A tryptophan, set on a strand with a phenylalanine two positions along, is the most distinctive residue at this site on an ArsR family transcriptional regulator from Pseudomonas. The binder was an antibody Fv, numbered here sequentially along each chain. Every structure and outcome below came from computational prediction, with nothing measured at the bench.

Target: MPLDLDEIIKALSHPVRRDILHWLKDPAVEFPDQYHSTEHGVCAGQIDQRCGLSQSTVSAHLATLQRAGLVSSQKIGQWHFFQRNEATIQAFLTQMSEEL

Starting design: VH: EVKLHQSGAELVNPGASVKISCKAPGYDITRSYFEWVKQRPGHGLEWIGEIAAGNGKTNYNEKFKDKATFTADTSSNTAYMQLSSLTSDDSAVYYCAKGRMRYWGQGTTVTVSS VL: DIELTQSPSSMYASLGERVTITCKASQDISDFLNWFQQKPGKSPKTLIYHAKKLKDGVPSRFSGSGSGQDYSLIISSLEFEDMGIYYCLQAYNFPLTFGGGTKLELK

Folding the sequences together gives this model.
């Protein structure tokens, strides 16, 4: 399945979105107050709080990452959980190392 | 270990307001949720609501939205709940909790005189 | 609001007895259920979160089971310090709601 390189590069061009991806590498360390199990990822509210930005601004960042395939989301009850898409991230890194 | 310390007991007149503090010394609360819980004698526990200390976002139980107001001061690692327009039904023990109720304060008894 | 019905409302049990306390939700809450213990004169203490996960420092005689709408707290062998009131809480939807409590007394 070919990657959408332009969407991925656009998504990675903002430091907030790179920070979110970095934090999602180790949810237990980076979000220690998350009440729900981190097996489904990190609740959107935890990410909003950590960013210190408005909910609407962070939601737009998460949507950009999701469109690029860099994160996935799951709704359980009223909670939105976000995880890294490791397959997409690894495929992107491999393709970049081959092409650049 | 997280230790939450709440302000002391309050004896107040009907119609007054009270502000309860909940201090988390030694912890950076900017990534914490604080929950507030009411317990009356002979009644169970009631969730009043929560505040995300890092951005001030609140969620209130509709039953308490006109009764309780939450704030947080990250520089002092303290969360607050103000109860307004007190009546005898507001006489209770009030708990703060942190980390989505993983850690609990010792409780603050509020008594509204008749 | 999601209602939680605990059973029994109170009970007596002997040391060493297996104790089961139940919590029934008015809808499926997908394991977003916690159990708390409150000893007389003390604040609540978290025992179990996410239906089955034991909080660090809680004795292994405590366990949680169930799914969907039906959940249980189990004490495999009752000890003296287990006396108190037990509450369930759902964290599936706002407002968060507690069960009515189960008072556990030693015979």

The starting Fv could not be placed reliably on the target, so its contacts were unknown. It served as the first working design, against which variants were compared.

## Variant 1: CDR-H1 and CDR-H2

Heavy-chain T30I removed a hydroxyl, and heavy-chain K57G removed a charged side chain. Once these were introduced, the Fv became a weaker predicted binder. Its placement stayed uncertain, leaving no contacts to explain why.

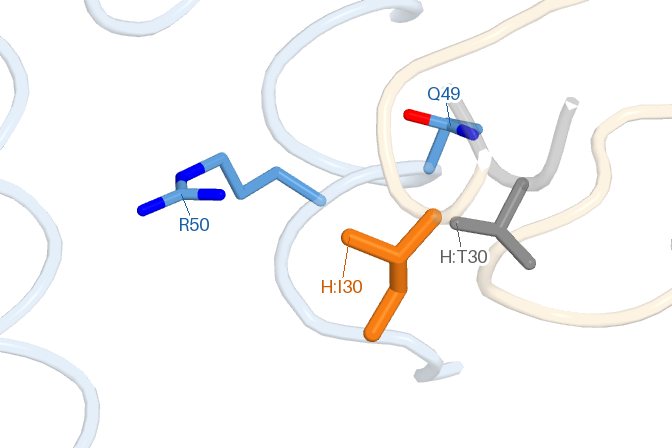
Heavy-chain T30I near target Gln49 and Arg50, with the old side chain gray, the new one orange and target residues blue. Here and below, any dashes link polar atoms that lie close in one sampled model; only those that persist from model to model count as bonds in the text.

## Variant 2: two lysines

Heavy-chain T30K and light-chain Y92K each added a positive charge. For this variant, the interface was predicted to bind worse. Again, no dependable pose emerged to suggest a cause.

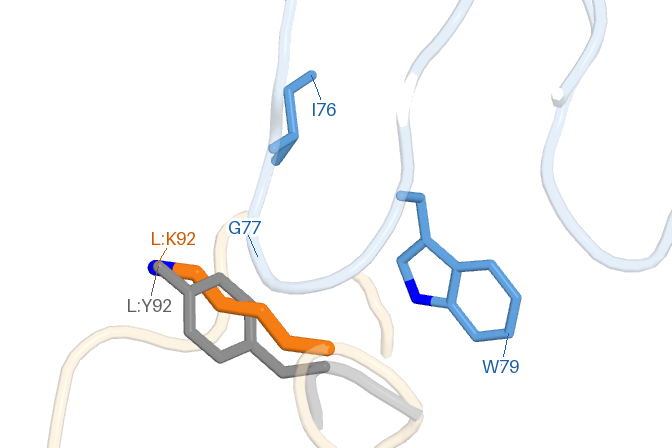
Light-chain Y92K near target Ile76, Gly77 and Trp79.

## Variant 3: larger side chains

Heavy-chain S32H and G54L enlarged small residues in CDR-H1 and CDR-H2. With them, the modelled Fv gripped the target worse. The binding mode remained unresolved, so crowding was only a guess.

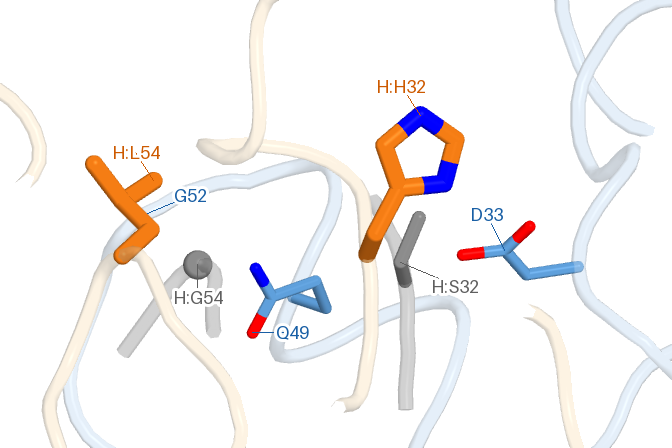
Heavy-chain S32H and G54L near target Asp33, Gln49 and Gly52.

## Variant 4: heavy-chain 33 and 53

Heavy-chain Y33H shrank an aromatic ring, while heavy-chain A53L added bulk. The pair made a weaker predicted binder, still without trustworthy contacts to interpret.

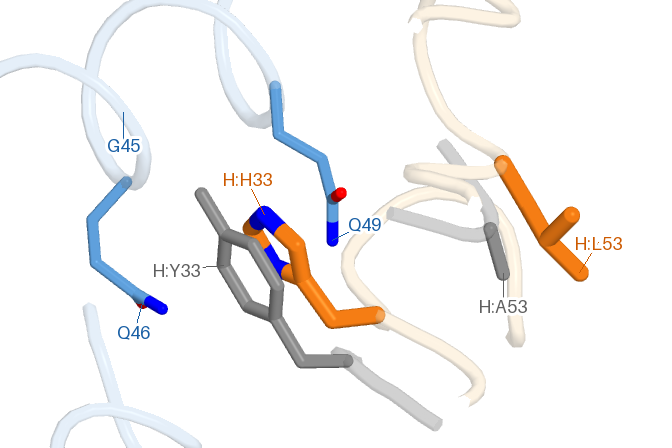
Heavy-chain Y33H and A53L near target Gly45, Gln46 and Gln49.

## Variant 5: CDR-L3

Light-chain A91M and N93Y supplied a flexible nonpolar side chain and an aromatic ring. The interface was predicted to bind better, and this became the working design.

A credible pose appeared. Met91 lay against target Tyr35, its backbone hydrogen-bonding to target Trp79, while Tyr93 covered target Gly77 and Gln78. The added surface probably seated CDR-L3, since methionine moulds well to rings and glycine leaves room for one. Neither replacement was tested alone.

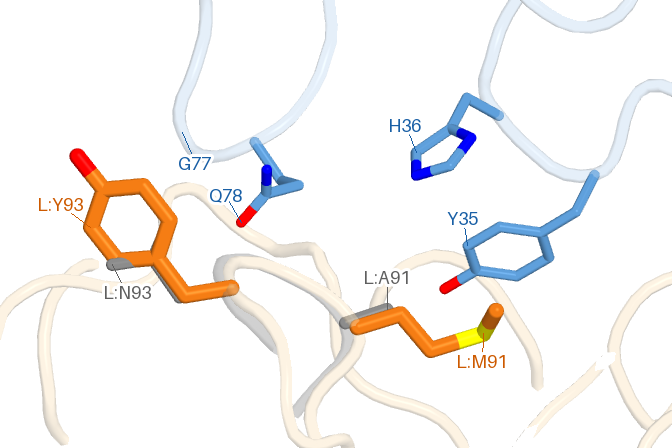
Light-chain A91M and N93Y with target Tyr35, His36, Gly77 and Gln78.

## Variant 6: across the heavy chain

The replacements were heavy-chain R31K, S32H, K57V and G99K. Arg31 had lain against the target's like-charged Arg50 and hydrogen-bonded through its backbone to target Gln49. Ser32 had bonded to target Asp33, Lys57 had rested on target Gln55, and Gly99 had grazed target Asp33 and Tyr35. With these changes, the predicted grip was worse.

Lys31 retained the charge conflict, His32 still bonded to Asp33, and Val57 and Lys99 made only glancing contact. Backbone bonds to Gln49 shifted from heavy-chain 31, 53 and 54 to 30 and 32. Heavy-chain Lys98 also lost its salt bridge to Asp33, a plausible cost.

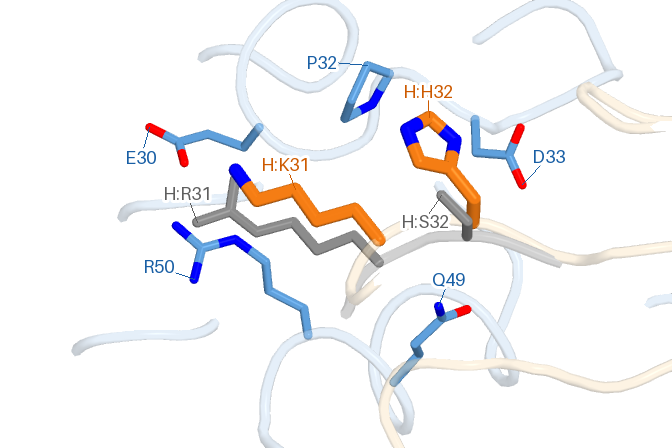
Heavy-chain R31K and S32H with target Glu30, Pro32, Asp33, Gln49 and Arg50.

## Variant 7: the CDR-L3 tyrosines

Light-chain Y92N and Y93S replaced rings that had covered target Ile76 and Gly77, and Gly77 and Gln78, respectively. Once both were introduced, the Fv became a weaker predicted binder.

Asn92 kept the main-chain bond to Gln78 and added a backbone bond to target Trp79, but Ser93 reached only Gln78. Several heavy-chain bonds to target Gln49 also disappeared. Small polar side chains apparently could not replace the rings' broad coverage.

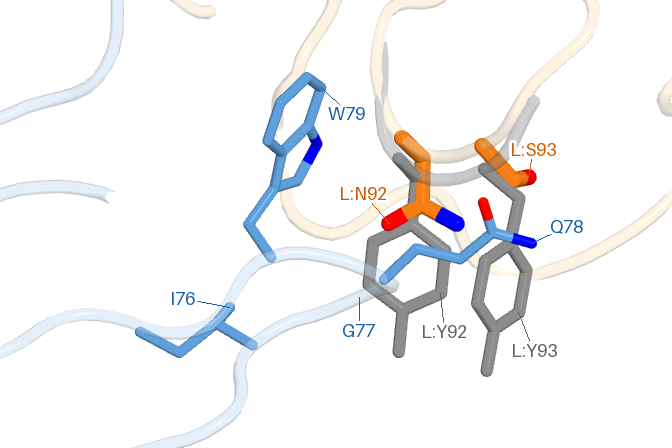
Light-chain Y92N and Y93S with target Ile76, Gly77, Gln78 and Trp79.

## Variant 8: a glycine and a phenylalanine

Heavy-chain G54Y altered a glycine whose backbone bonded to target Gln49. Light-chain F32Q replaced a ring nestled among target His36, Ile76, Trp79 and Phe81. For this variant, predicted binding was far worse.

The pose became unreliable. Glutamine probably suited that largely nonpolar cluster poorly, although tyrosine could also have distorted CDR-H2.

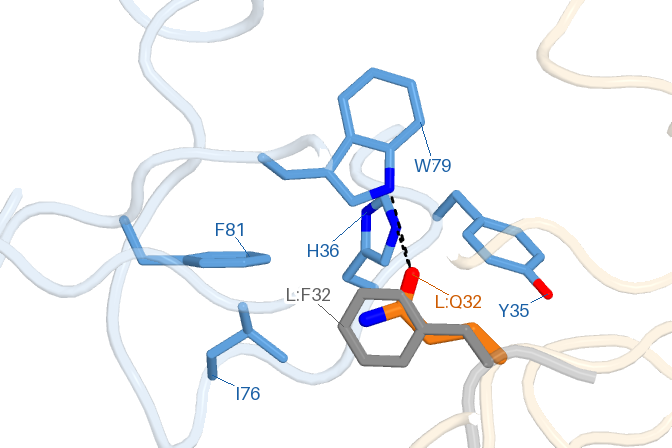
Light-chain F32Q with target Tyr35, His36, Ile76, Trp79 and Phe81.

## Variant 9: both chains

Heavy-chain R31E reversed the charge beside target Arg50. It came with light-chain S30F, where serine had brushed target Ile76, and light-chain F32Q and Y93Q, which removed the rings at target Trp79 and Gly77. With these, the modelled Fv gripped far worse.

No convincing placement survived. Losing both rings may have outweighed any benefit of the charge reversal, and Glu31 might itself have been repelled by target Glu30.

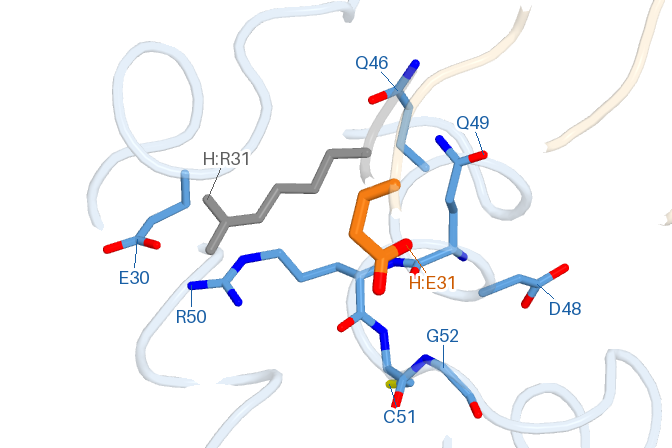
Heavy-chain R31E, overlaid on the earlier design's pose, near target Glu30, Asp48, Gln49 and Arg50.

## Variant 10: heavy-chain aromatics

Heavy-chain Y33F changed a residue hydrogen-bonded to target Asp33 and the backbone of target Gly45. Heavy-chain R100W replaced an arginine lying against target Tyr35 and Trp79. Together they produced a tighter predicted binder, which became the working design.

Phe33 settled against target Gly45 and Gln46, and Trp100 against target Tyr35 and His36, while heavy-chain Lys57 left target Gln55. Nonpolar packing may have served better than the hydroxyl or the charge, though their effects were not separated.

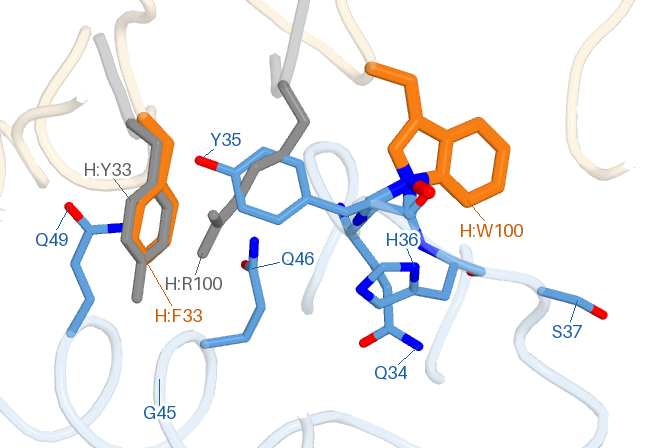
Heavy-chain R100W and Y33F with target Tyr35, His36, Gly45, Gln46 and Gln49.

## Variant 11: across the light chain

Light-chain F32M, Y92P and Y93L replaced the rings at the target's Trp79 cluster and along its Ile76 to Gln78 stretch. Light-chain H50R changed a histidine skimming target Ser37 and Glu39. The interface was predicted to bind far worse.

The Fv no longer docked convincingly. Greasy side chains may have been poor substitutes for flat rings, and proline, lacking an amide hydrogen, could have disrupted the main-chain pairing with Gln78.

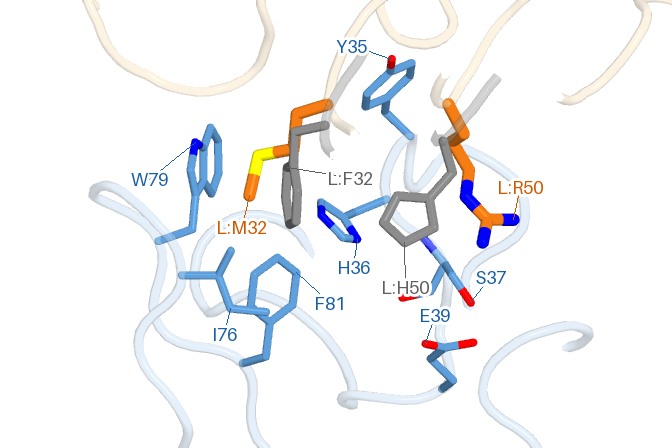
Light-chain F32M and H50R with target His36, Ser37, Glu39, Ile76, Trp79 and Phe81.

## Variant 12: CDR-H1, CDR-H3 and CDR-L3

This variant combined heavy-chain I29Y, T30N and W100G with light-chain F94L. Ile29 had made no lasting contact, Thr30 had grazed target Gln49, Trp100 had covered target Tyr35 and His36, and Phe94 had rested on target Gln78 and Trp79. With these replacements, the predicted grip was better, and this became the working design.

Tyr29, Asn30 and Gly100 touched the target only lightly, while Leu94 preserved the phenylalanine's contacts. Heavy-chain Arg31 gained a salt bridge to target Glu30, a bond to the backbone of target Val29 and packing against target Pro32. That repositioning probably outweighed the loss of the tryptophan and of CDR-H2 backbone bonds to Gln49, but no single replacement could be credited.

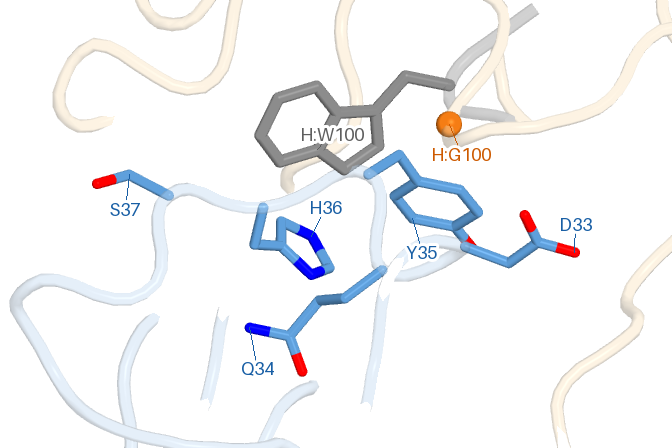
Heavy-chain W100G with target Asp33, Gln34, Tyr35, His36 and Ser37.

## Variant 13: hydroxyls added and removed

Heavy-chain Y27R and G100S changed residues lightly touching the target's Pro32 to Tyr35 loop. Light-chain F32Y added a hydroxyl at the target's Trp79 cluster, and light-chain Y92F removed one beside target Ile76 and Gly77. Once these were introduced, the Fv became a far weaker predicted binder.

Its pose was too uncertain to identify a cause. The cluster may not have accommodated a hydroxyl, or CDR-H3 may have needed glycine's flexibility in this arrangement.

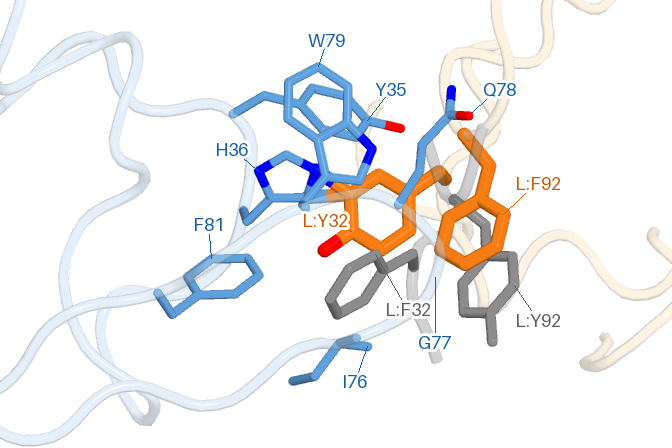
Light-chain Y92F and F32Y with target His36, Ile76, Gly77, Gln78, Trp79 and Phe81.

## Variant 14: leucines and polar side chains

Heavy-chain Y29L and S32L changed residues that had, respectively, brushed and backbone-bonded to target Gln49. Light-chain Y93D and L94N replaced side chains covering target Gly77 to Trp79. For this variant, predicted binding was far worse.

Leu29 lost contact, while Leu32 kept its bond and reached target Asp33. Asp93 merely skimmed Gln78, and Asn94 bonded to Gln78 but left Trp79. The heavy chain gained hydrogen bonds to target Glu30 and Gln55 while losing packing at target Pro32 and Gln49. New polar bonds apparently did not repay the lost packing.

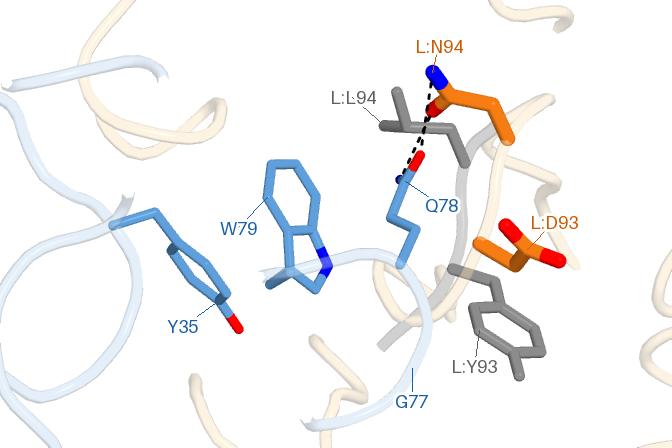
Light-chain L94N and Y93D with target Tyr35, Gly77, Gln78 and Trp79.

## Variant 15: small residues and a ring

Heavy-chain S32N and A52V enlarged residues at target Gln49, and heavy-chain G100L enlarged one beside target Asp33 to Tyr35. Light-chain Y92V removed the ring over target Ile76 and Gly77. With these, the modelled Fv gripped far worse.

No reliable pose remained. Heavy-chain crowding or the missing ring could each have been responsible.

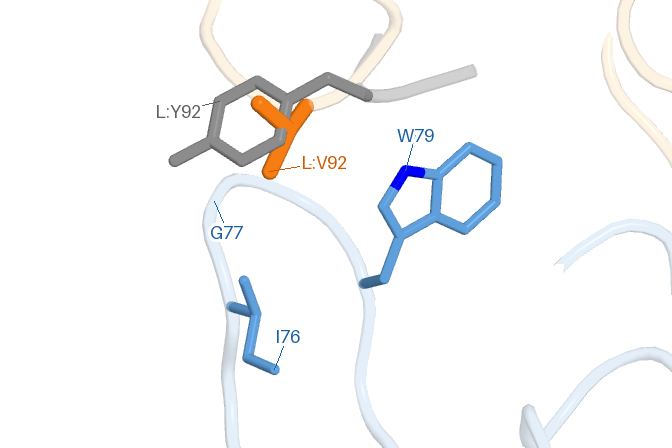
Light-chain Y92V near target Ile76, Gly77 and Trp79.

## Variant 16: CDR-H2 isoleucines

Heavy-chain A52I and N55I replaced residues that both lay against target Gln49. The pair made a far weaker predicted binder, and the Fv could not be positioned with confidence. Branched, greasy side chains may have crowded this polar spot, consistent with A52V, although position 52 was never changed alone.

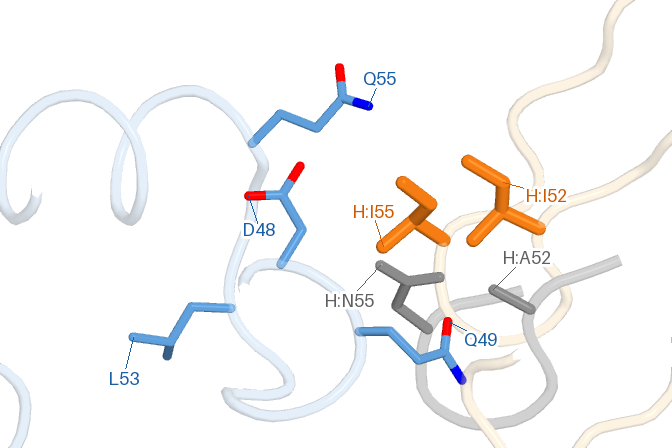
Heavy-chain N55I and A52I near target Asp48, Gln49, Leu53 and Gln55.

## The final design and what the target favors

Variant 12 was the best overall, carrying heavy-chain I29Y, T30N, Y33F and R100G with light-chain A91M, N93Y and F94L. It was predicted to bind far better than the start, with a moderately confident interface.

Final design: VH: EVKLHQSGAELVNPGASVKISCKAPGYDYNRSFFEWVKQRPGHGLEWIGEIAAGNGKTNYNEKFKDKATFTADTSSNTAYMQLSSLTSDDSAVYYCAKGGMRYWGQGTTVTVSS VL: DIELTQSPSSMYASLGERVTITCKASQDISDFLNWFQQKPGKSPKTLIYHAKKLKDGVPSRFSGSGSGQDYSLIISSLEFEDMGIYYCLQMYYLPLTFGGGTKLELK

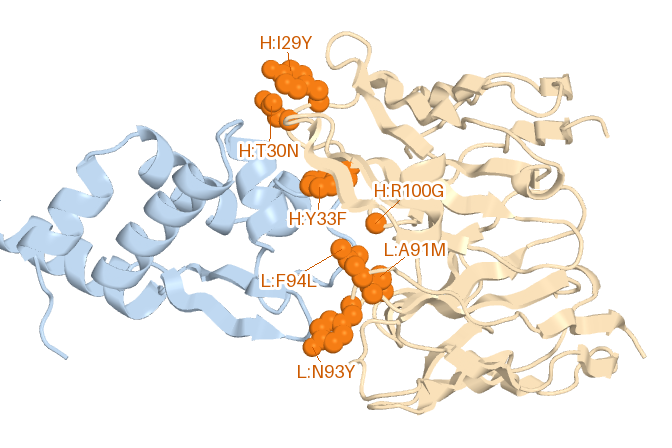
The final complex, with the target pale blue, the binder pale orange and side chains differing from the start as orange spheres.

On the light chain, the predictions favored Phe32 in the target's His36, Ile76, Trp79 and Phe81 cluster. Every variant replacing it lost its pose, though always alongside other changes. They also favored tyrosines at 92 and 93 over target Ile76 to Gln78, Met91 against target Tyr35, and a nonpolar residue at 94 against target Trp79. Backbone hydrogen bonds secured this loop, and light-chain Lys53 paired with target Glu39.

On the heavy chain, they favored positive charges at 31 and 98 for target Glu30 and Asp33, phenylalanine at 33, and compact residues at 32, 52 and 55 around target Gln49. Position 100 appeared in improved designs as both tryptophan and glycine, so its preference probably depended on its neighbors.

The predictions argued against stripping the light-chain rings, trading CDR-L3 packing for small polar groups, or adding bulk around target Gln49. Since replacements always came in groups, these preferences remain inferences.